Minibinder design against Craniofacial development protein 2-like

The target is Craniofacial development protein 2-like from Artemia franciscana, possibly a single domain of it.

Target sequence: MRTLDKFRIDIAGLSETRLTGFGTLNNETYHILYSGLETRKEAGVGMTLGSRAEKCLVDWEPINEQILRARFATSQAKLTVFVVYAPTNDTVDQIKNDFYRVLSNVVSKAHQHDIVTLCGDFNAKV

Starting binder: MSEALKELLKIMKKVLKERGIKSAIVIALDKDGNLRATPVNEDVDEINEEFNLDPDSLKSVMLINVSGLSKEEAEEKIKKGKEILKEFLKSR

This is the structural model for those sequences.
């Protein structure tokens, strides 16, 4: 029997959650963070955290139905993760411009020395 | 794709300028597991042609601030970043 010598962080981005508001859901295996529209059950992003990722979670923020931020203090580094669900190319320009403006603002506020990661869908096409 | 990645690089350059970050690395991961990396700073107006990825293939983008780090420290931080990115390949 050999000693396990490595930990893994199990983090997955979610899209199309169709959950309204923001909050957490827990099951026996995963902790789920989510961010959606206030009243419409459409779109929405989230993040699943395995037990190791959950233990490393420092804070998180529901930005909107397309962007969620979470910060982790892992043994390797401090990490800020954004889950993004970028609008499609055929979405009206105002919505696309607003998305990238909001994304720019929230990324600029990440801690200066964190490793910053954006994951998810950057060109969600039909 | 280059449109989405160009927008992300513009955001990252803006962050560098606003925070006074002098030296950083951007790493992109595609859905096939390939990594591409480029140094960035607040003064760069061009996107590295080798960094041009198919927009439908982009999975993750990572920004690593290496300002004030020695060569060895920066290489170690980049190594840790790449390991973190590879862990995301195991999730949905």
């Amino acid at each position: 029997m050999r000693t396990l010598d490595k930990f893994r962080i199990d983090i997955a981005g979610l899209s199309e959650t169709r959950l309204t508001g923001f909050g957490t859901l827990n099951n026996e295996t995963y902790h789920i963070l989510y961010s959606g529209l206030e009243t419409r059950k459409e779109a929405g992003v989230g993040m699943t955290l395995g037990s190791r990722a959950e233990k490393c979670l420092v804070d998180w923020e529901p930005i909107n139905e397309q962007i969620l931020r979470a910060r982790f203090a892992t043994s390797q580094a401090k990490l800020t993760v954004f889950v993004v669900y970028a609008p499609t190319n055929d979405t009206v320009d105002q919505i696309k411009n607003d998305f990238y403006r909001v994304l720019s603002n929230v990324v600029s506020k990440a801690h200066q020395h964190d490793i910053v990661t954006l994951c998810g869908d950057f060109n969600a096409k039909v | 794709m280059s449109e989405a990645l160009k927008e992300l690089l513009k955001i990252m350059k803006k962050v560098l300028k606003e925070r006074g970050i002098k030296s950083a690395i951007v790493i992109a991961l595609d859905k096939d597991g390939n990594l591409r990396a480029t140094p960035v700073n607040e003064d760069v107006d061009e996107i590295n042609e080798e960094f041009n990825l198919d927009p439908d293939s982009l999975k993750s983008v990572m920004l690593i601030n290496v300002s004030g780090l020695s060569k060895e420290e920066a290489e170690e931080k980049i190594k840790k970043g790449k390991e973190i990115l590879k862990e995301f390949l195991k999730s949905r």

All structures and effects here are computed predictions, and nothing is measured in the lab.

Trial 1 is L63N+I64E, in the binder's third strand. Leu63 makes a backbone hydrogen bond with the target's Val116, and Ile64 rests against the target's Ile115. Computationally, this binder compares very unfavorably with the baseline, the best design so far, which here is the starting one. No reliable bound arrangement emerges. Polar side chains probably suit this hydrophobic strand pairing poorly, though either swap could be responsible.

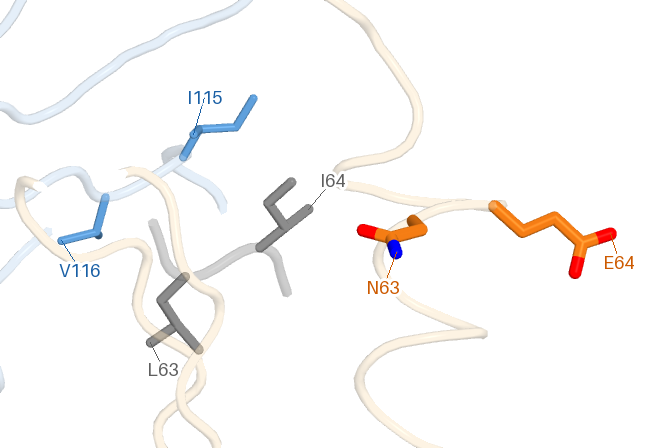
L63N+I64E laid onto the earlier design's pose near the target's Ile115 and Val116, with old side chains gray, new ones orange and target residues blue. The close-ups each come from a single predicted structure, whose polar contacts are dashed; the description keeps to bonds found in a majority of the models.

Trial 2 is R19V+S60M. Arg19, in the binder's first helix, hydrogen-bonds to the backbone of the target's Ser108 and Ala110 and lies against its Gln112. Ser60, in the third strand, touches the target's Cys119. With both swaps in place, predicted binding falls sharply, and the binder cannot be placed with confidence. Valine's side chain cannot form arginine's hydrogen bonds, and methionine may be too bulky for serine's spot.

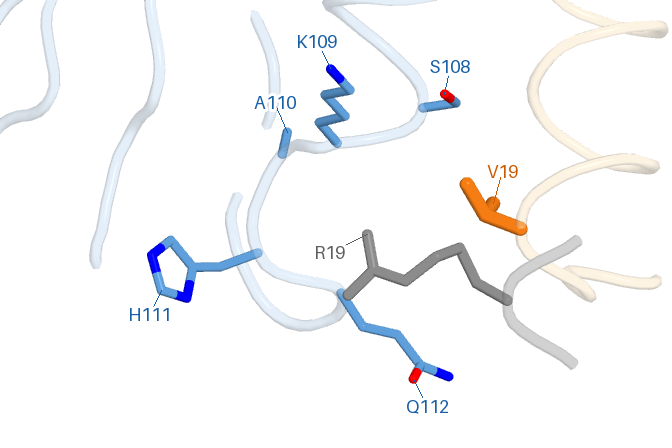
R19V beside the target's Ser108, Ala110 and Gln112.

Trial 3 is F88Y. Phe88, in the binder's second helix, sits against the target's Ile11, Val81 and Thr117. The swap makes for an essentially unchanged binder in the prediction and is not kept. Tyr88 touches the target's Ala12 and Cys119 instead, apparently trading one patch for an equivalent one.

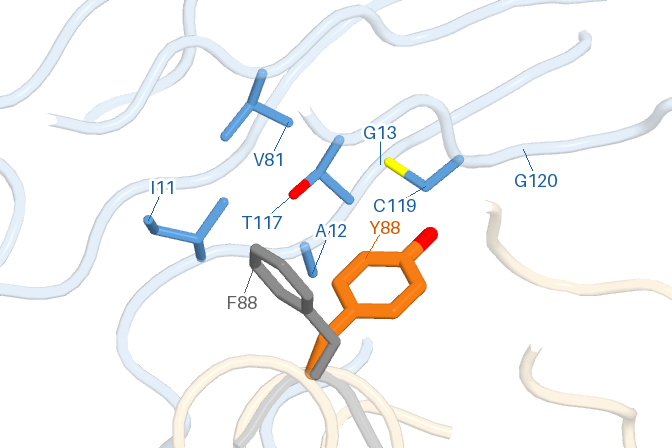
F88Y among the target's Ile11, Ala12, Val81, Thr117 and Cys119.

Trial 4 is S57D+K80Y. Ser57, in a binder loop, has no lasting contact with the target. Lys80, in the second helix, lies along the target's Gln76 and hydrogen-bonds to its backbone. Computationally, this binder compares favorably with the baseline and replaces it. Tyr80 hydrogen-bonds to the target's Thr74 and covers its Gln76, Ala77 and Ile115, while the binder's Phe88 also reaches the target's Cys119. Asp57 stays clear of the target. A ring that buries surface and offers a hydroxyl is the likelier cause, but neither swap is tested alone.

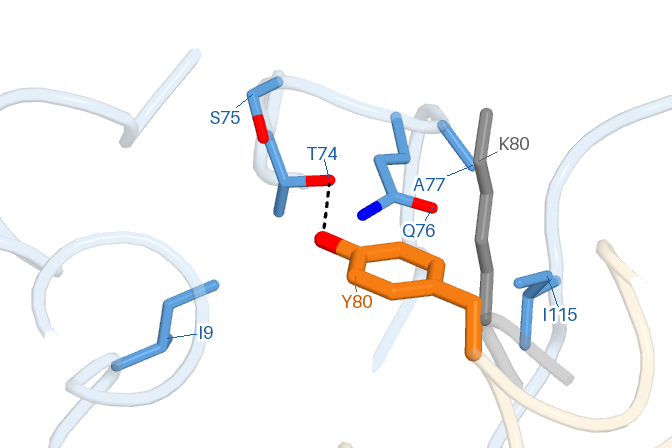
K80Y with the target's Thr74, Gln76, Ala77 and Ile115.

Trial 5 is A4G+K90Y. Ala4, in the binder's first helix, touches the target's Phe122, while Lys90, in the tail, has no persistent partner. With these swaps, predicted binding stays level, and the baseline stands. Gly4 only grazes the target's Tyr100 and Phe122. Tyr90 meets the target's Gly13, Ser15, Gly120 and Asp121, hydrogen-bonding to Ser15, and the binder's Leu89 and Ser91 form backbone bonds with that Gly13. Glycine's cost to the helix may cancel these gains, or tail contacts may count for little.

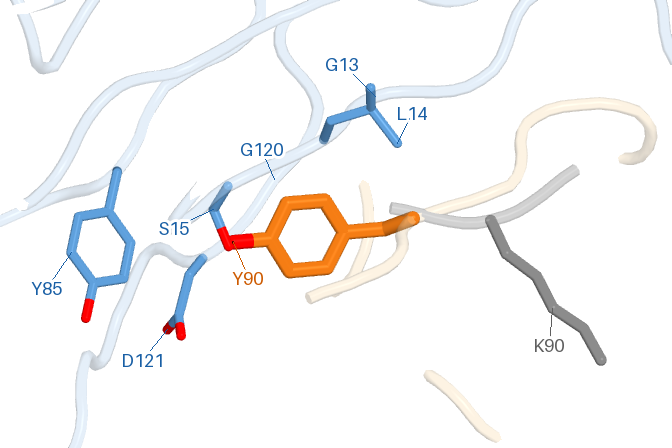
K90Y near the target's Gly13, Ser15, Gly120 and Asp121.

Trial 6 is D56I+V61G. The binder's loop residue Asp56 brushes the target's Lys125, and Val61, in the third strand, pairs through its backbone with the target's Leu118. Against the target, the pair makes for a much worse predicted binder. Gly61 keeps the backbone bond and Ile56 touches the target's Ala124. The binder's Leu58 loses the target's Phe122, although its Glu3 gains a salt bridge with the target's Lys96. Flexible glycine may loosen the strand, and removing aspartate's charge may also hurt.

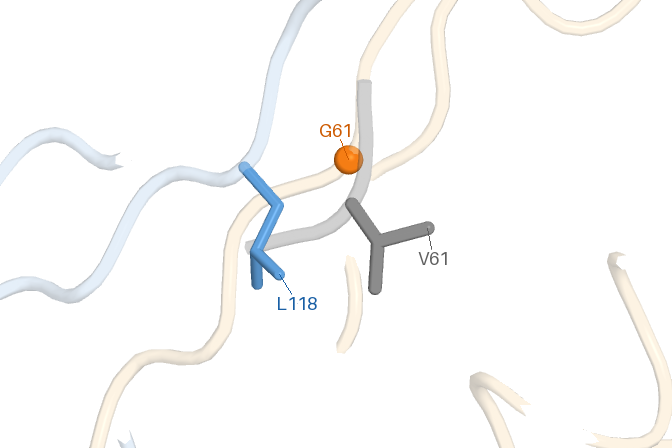
V61G opposite the target's Leu118.

Trial 7 is K14L+I64M. Lys14, in the binder's first helix, hydrogen-bonds to the target's Ser104, and Ile64 rests on the target's Ile115. Computationally, this binder compares unfavorably with the baseline. Leu14 hardly reaches Ser104. Met64 still meets Ile115, but the binder's Met62 leaves the target's Thr117, and its Asn65 and Lys77 lose their bonds to the backbone of the target's Gln112 and His113. Branched isoleucine may hold the strand in shape better, though the lost lysine bond could matter too.

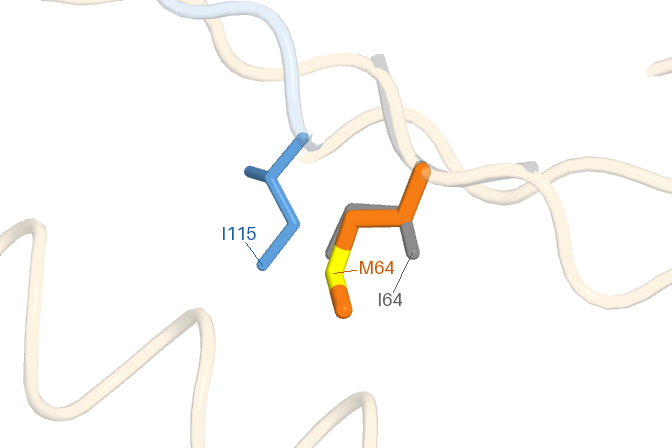
I64M next to the target's Ile115.

Trial 8 is V61I alone, at the binder residue whose backbone pairs with the target's Leu118. With V61I in place, predicted binding rises, and this becomes the baseline. Ile61 keeps the backbone bond and adds side-chain contact with Leu118, while the binder's Asp56 gains a hydrogen bond to the target's Asn123. Isoleucine probably preserves valine's preference for strands while filling a little more space, neither of which glycine can do.

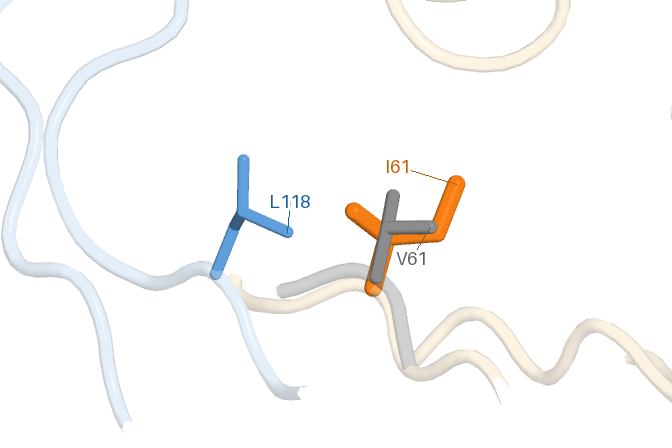
V61I opposite the target's Leu118.

Trial 9 is L58P+K90R. The binder's loop residue Leu58 leans on the target's Phe122, and Lys90 skims the target's Asp10 and Ile11. The pair makes for a far weaker binder in the prediction. Pro58 nearly loses Phe122, and Arg90 puts positive charge near the target's Arg8. The binder's Glu18 and Asp56 also lose hydrogen bonds to the target's Ser108 and Asn123. Poorer hydrophobic cover, a constrained loop and charge repulsion could all contribute.

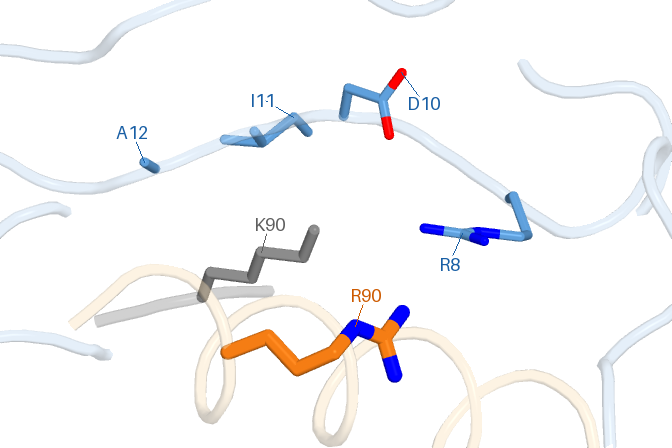
K90R near the target's Arg8, Asp10 and Ile11.

Trial 10 is L58V, changing only the leucine that leans on the target's Phe122. Computationally, the binder carrying it compares unfavorably with the baseline. Val58 still touches Phe122, so the contacts alone do not explain the loss. Leucine's longer reach may cover the ring better than either valine or proline.

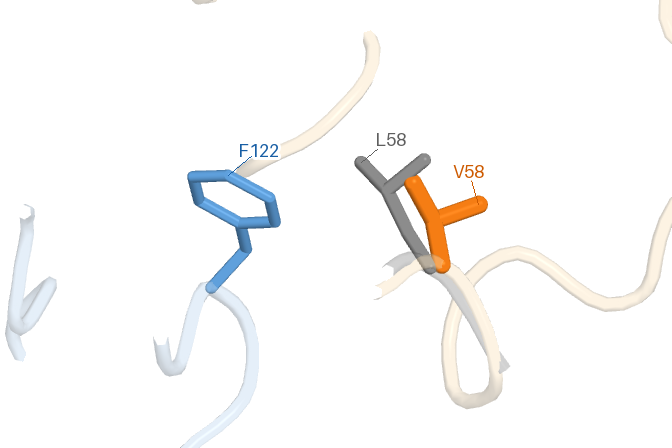
L58V beside the target's Phe122.

Trial 11 is M62V+I84E. Met62, in the binder's third strand, spans the target's Ile115 and Thr117, and Ile84, in the second helix, touches the target's Leu79. With both swaps in place, predicted binding falls. Val62 reaches only Thr117, and Glu84 remains against Leu79. Either the shorter side chain or a charge on a hydrophobic surface could account for the drop.

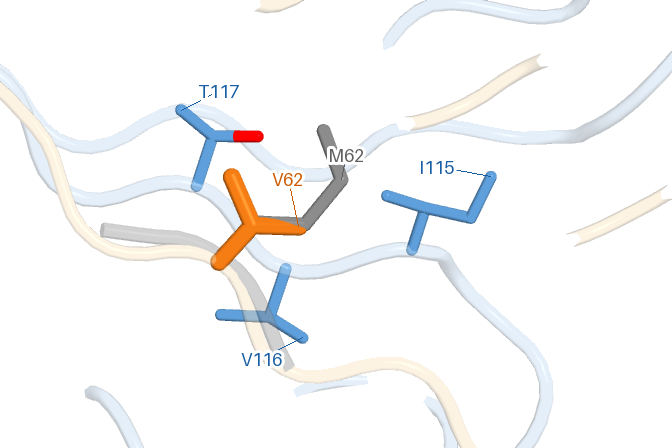
M62V facing the target's Ile115, Val116 and Thr117.

Trial 12 is E3K+R19Q. The binder's Glu3 has no regular partner on the target, and Arg19 bonds to the backbone of the target's Ser108 and Ala110. The pair makes for a better predicted binder and becomes the baseline. Gln19 keeps those bonds, lies against the target's Gln112 and adds a backbone hydrogen bond to it. Lys3 touches the target's Val126, though it sits near the like charge of the target's Lys96. Glutamine's amide plausibly fits this loop more closely, but the swaps' shares cannot be separated.

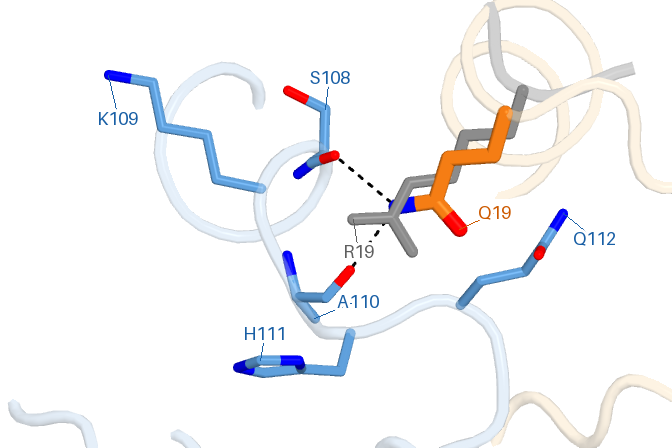
R19Q beside the target's Ser108, Ala110 and Gln112.

Trial 13 is I11V+S60L. Ile11, in the binder's first helix, nestles against the target's Leu103, Ser104 and Val107, and Ser60 touches the target's Cys119. Computationally, this binder compares unfavorably with the baseline. Val11 keeps the same partners, and Leu60 extends to the target's Thr117. However, the binder's Met62 loses that Thr117, its Lys77 leaves the target's Ile115, and its Gln19 loses the bond to the target's Gln112. As with methionine earlier, bulk at position 60 may crowd the interface.

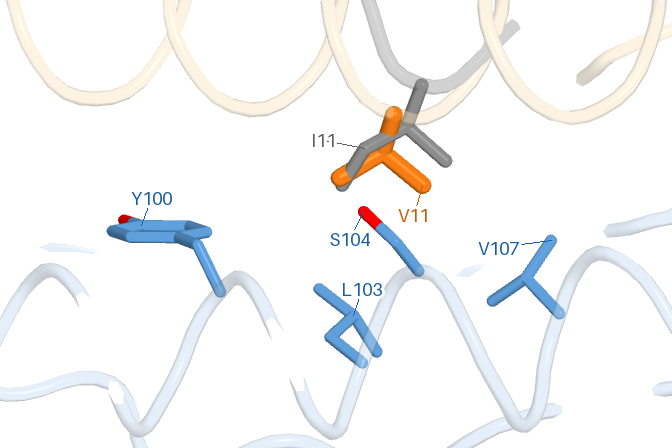
I11V against the target's Leu103, Ser104 and Val107.

Trial 14 is F88I+R92Q. The binder's Phe88 sits against the target's Ile11, Val81 and Thr117, while the terminal Arg92 holds no stable contact. With these swaps, predicted binding stays level, so neither is kept. Ile88 touches the target's Thr117 and Cys119, and Gln92 remains free. The patch does not seem to need an aromatic ring.

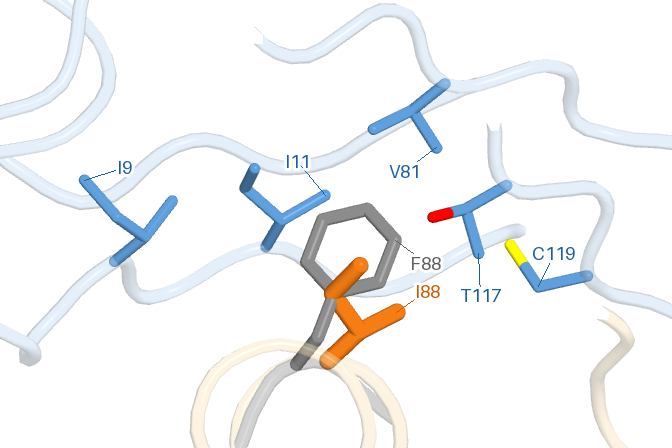
F88I among the target's Ile11, Val81, Thr117 and Cys119.

Trial 15 is L8Y+Q19L, both in the binder's first helix. Leu8 touches the target's Phe122, and Gln19 hydrogen-bonds with the target's Ser108, Ala110 and Gln112. The pair makes for a much worse predicted binder, with no trustworthy placement on the target. Like valine, leucine at position 19 cannot offer side-chain hydrogen bonds. Tyrosine may also be too large at position 8.

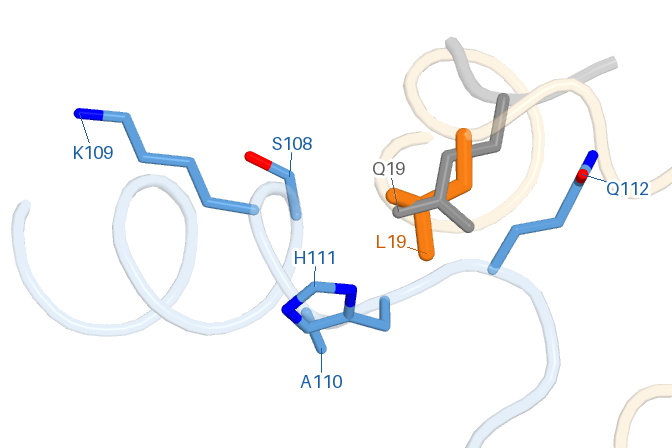
Q19L laid onto the earlier design's pose near the target's Ser108, Ala110 and Gln112.

Trial 16 is E18K+F88I. Glu18, in the binder's first helix, hydrogen-bonds to the target's Ser108, and Phe88 covers the target's Ile11, Val81 and Thr117. Computationally, this binder performs comparably to the baseline, which stays. Lys18 also bonds to Ser108 and lies against it, while Ile88 meets the target's Ile11, Thr117 and Cys119. Serine can donate or accept a hydrogen bond, which may explain why either charge serves.

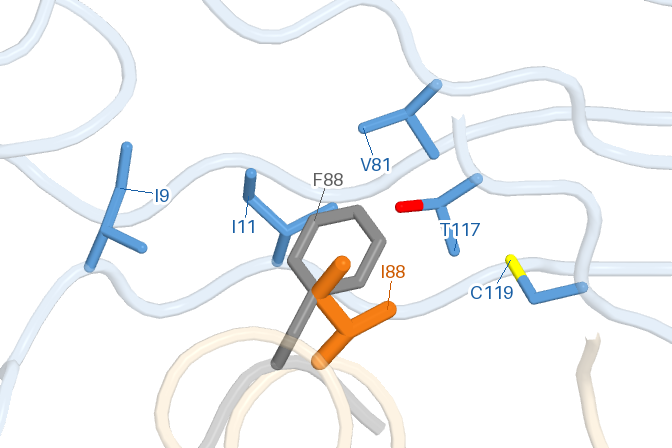
F88I with the target's Ile11, Thr117 and Cys119.

Trial 17 is S2L+F88V. The binder's Ser2 has no consistent target contact, and Phe88 occupies the same patch as before. With both swaps in place, predicted binding stays level, and they are dropped. Leu2 touches the target's Lys96. Val88 meets the target's Ile9 and Ile11, forming a backbone bond with the latter, and the binder's Leu89 takes over phenylalanine's former partners. This end of the binder seems able to rearrange to keep the patch covered.

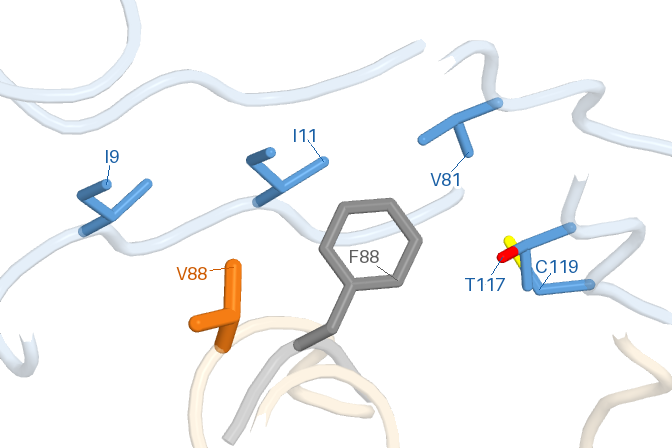
F88V near the target's Ile9, Ile11, Val81 and Thr117.

Trial 18 is I11V+R92K. The binder's Ile11 contacts the target's Leu103, Ser104 and Val107, and Arg92 has no settled partner. The pair makes for an unchanged binder in the prediction, so the baseline stands. Val11 keeps those contacts, and Lys92 just brushes the target's Gly13. Valine appears tolerated, which points to S60L as the likelier cause of the loss in trial 13.

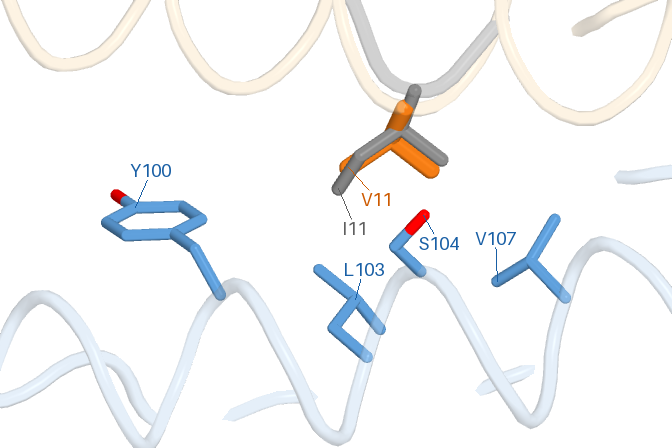
I11V with the target's Tyr100, Leu103, Ser104 and Val107.

The best design comes from trial 12 and carries E3K+R19Q+S57D+V61I+K80Y. It is predicted to bind far better than the starting binder, with a confidently modelled interface.

Final binder: MSKALKELLKIMKKVLKEQGIKSAIVIALDKDGNLRATPVNEDVDEINEEFNLDPDDLKSIMLINVSGLSKEEAEEKIKYGKEILKEFLKSR

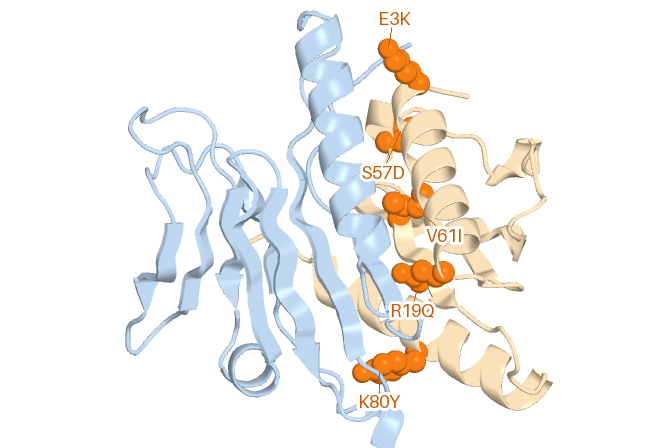
The final complex, with the target pale blue, the binder pale orange and side chains that differ from the start as orange spheres.

The predictions favor a binder whose third strand pairs with the target's Val116 and Leu118 through the backbone of positions 63 and 61. The preferred side chains along it are small Ser60 followed by hydrophobic Ile61, Met62, Leu63 and Ile64. On one side, the binder's Leu8 and Leu58 cover the target's Phe122, isoleucine or valine at 11 meets the target's Leu103 and Val107, and a hydrogen-bonding residue at 19, glutamine in the best design, holds the target's backbone at Ser108 and Ala110. On the other, the binder's Tyr80 fits by the target's Thr74 and Ile115, and its Ile84 covers the target's Leu79.

Binder position 88 accepts several hydrophobic or aromatic residues, 18 accepts either charge, and extra tail contacts bring no predicted gain. The predictions argue against shortening Leu58. With less certainty, since these swaps come in pairs, they also disfavor hydrophobic residues at 19, bulk at 8 or 60, glycine at 61, and polar or charged replacements at 63, 64 and 84.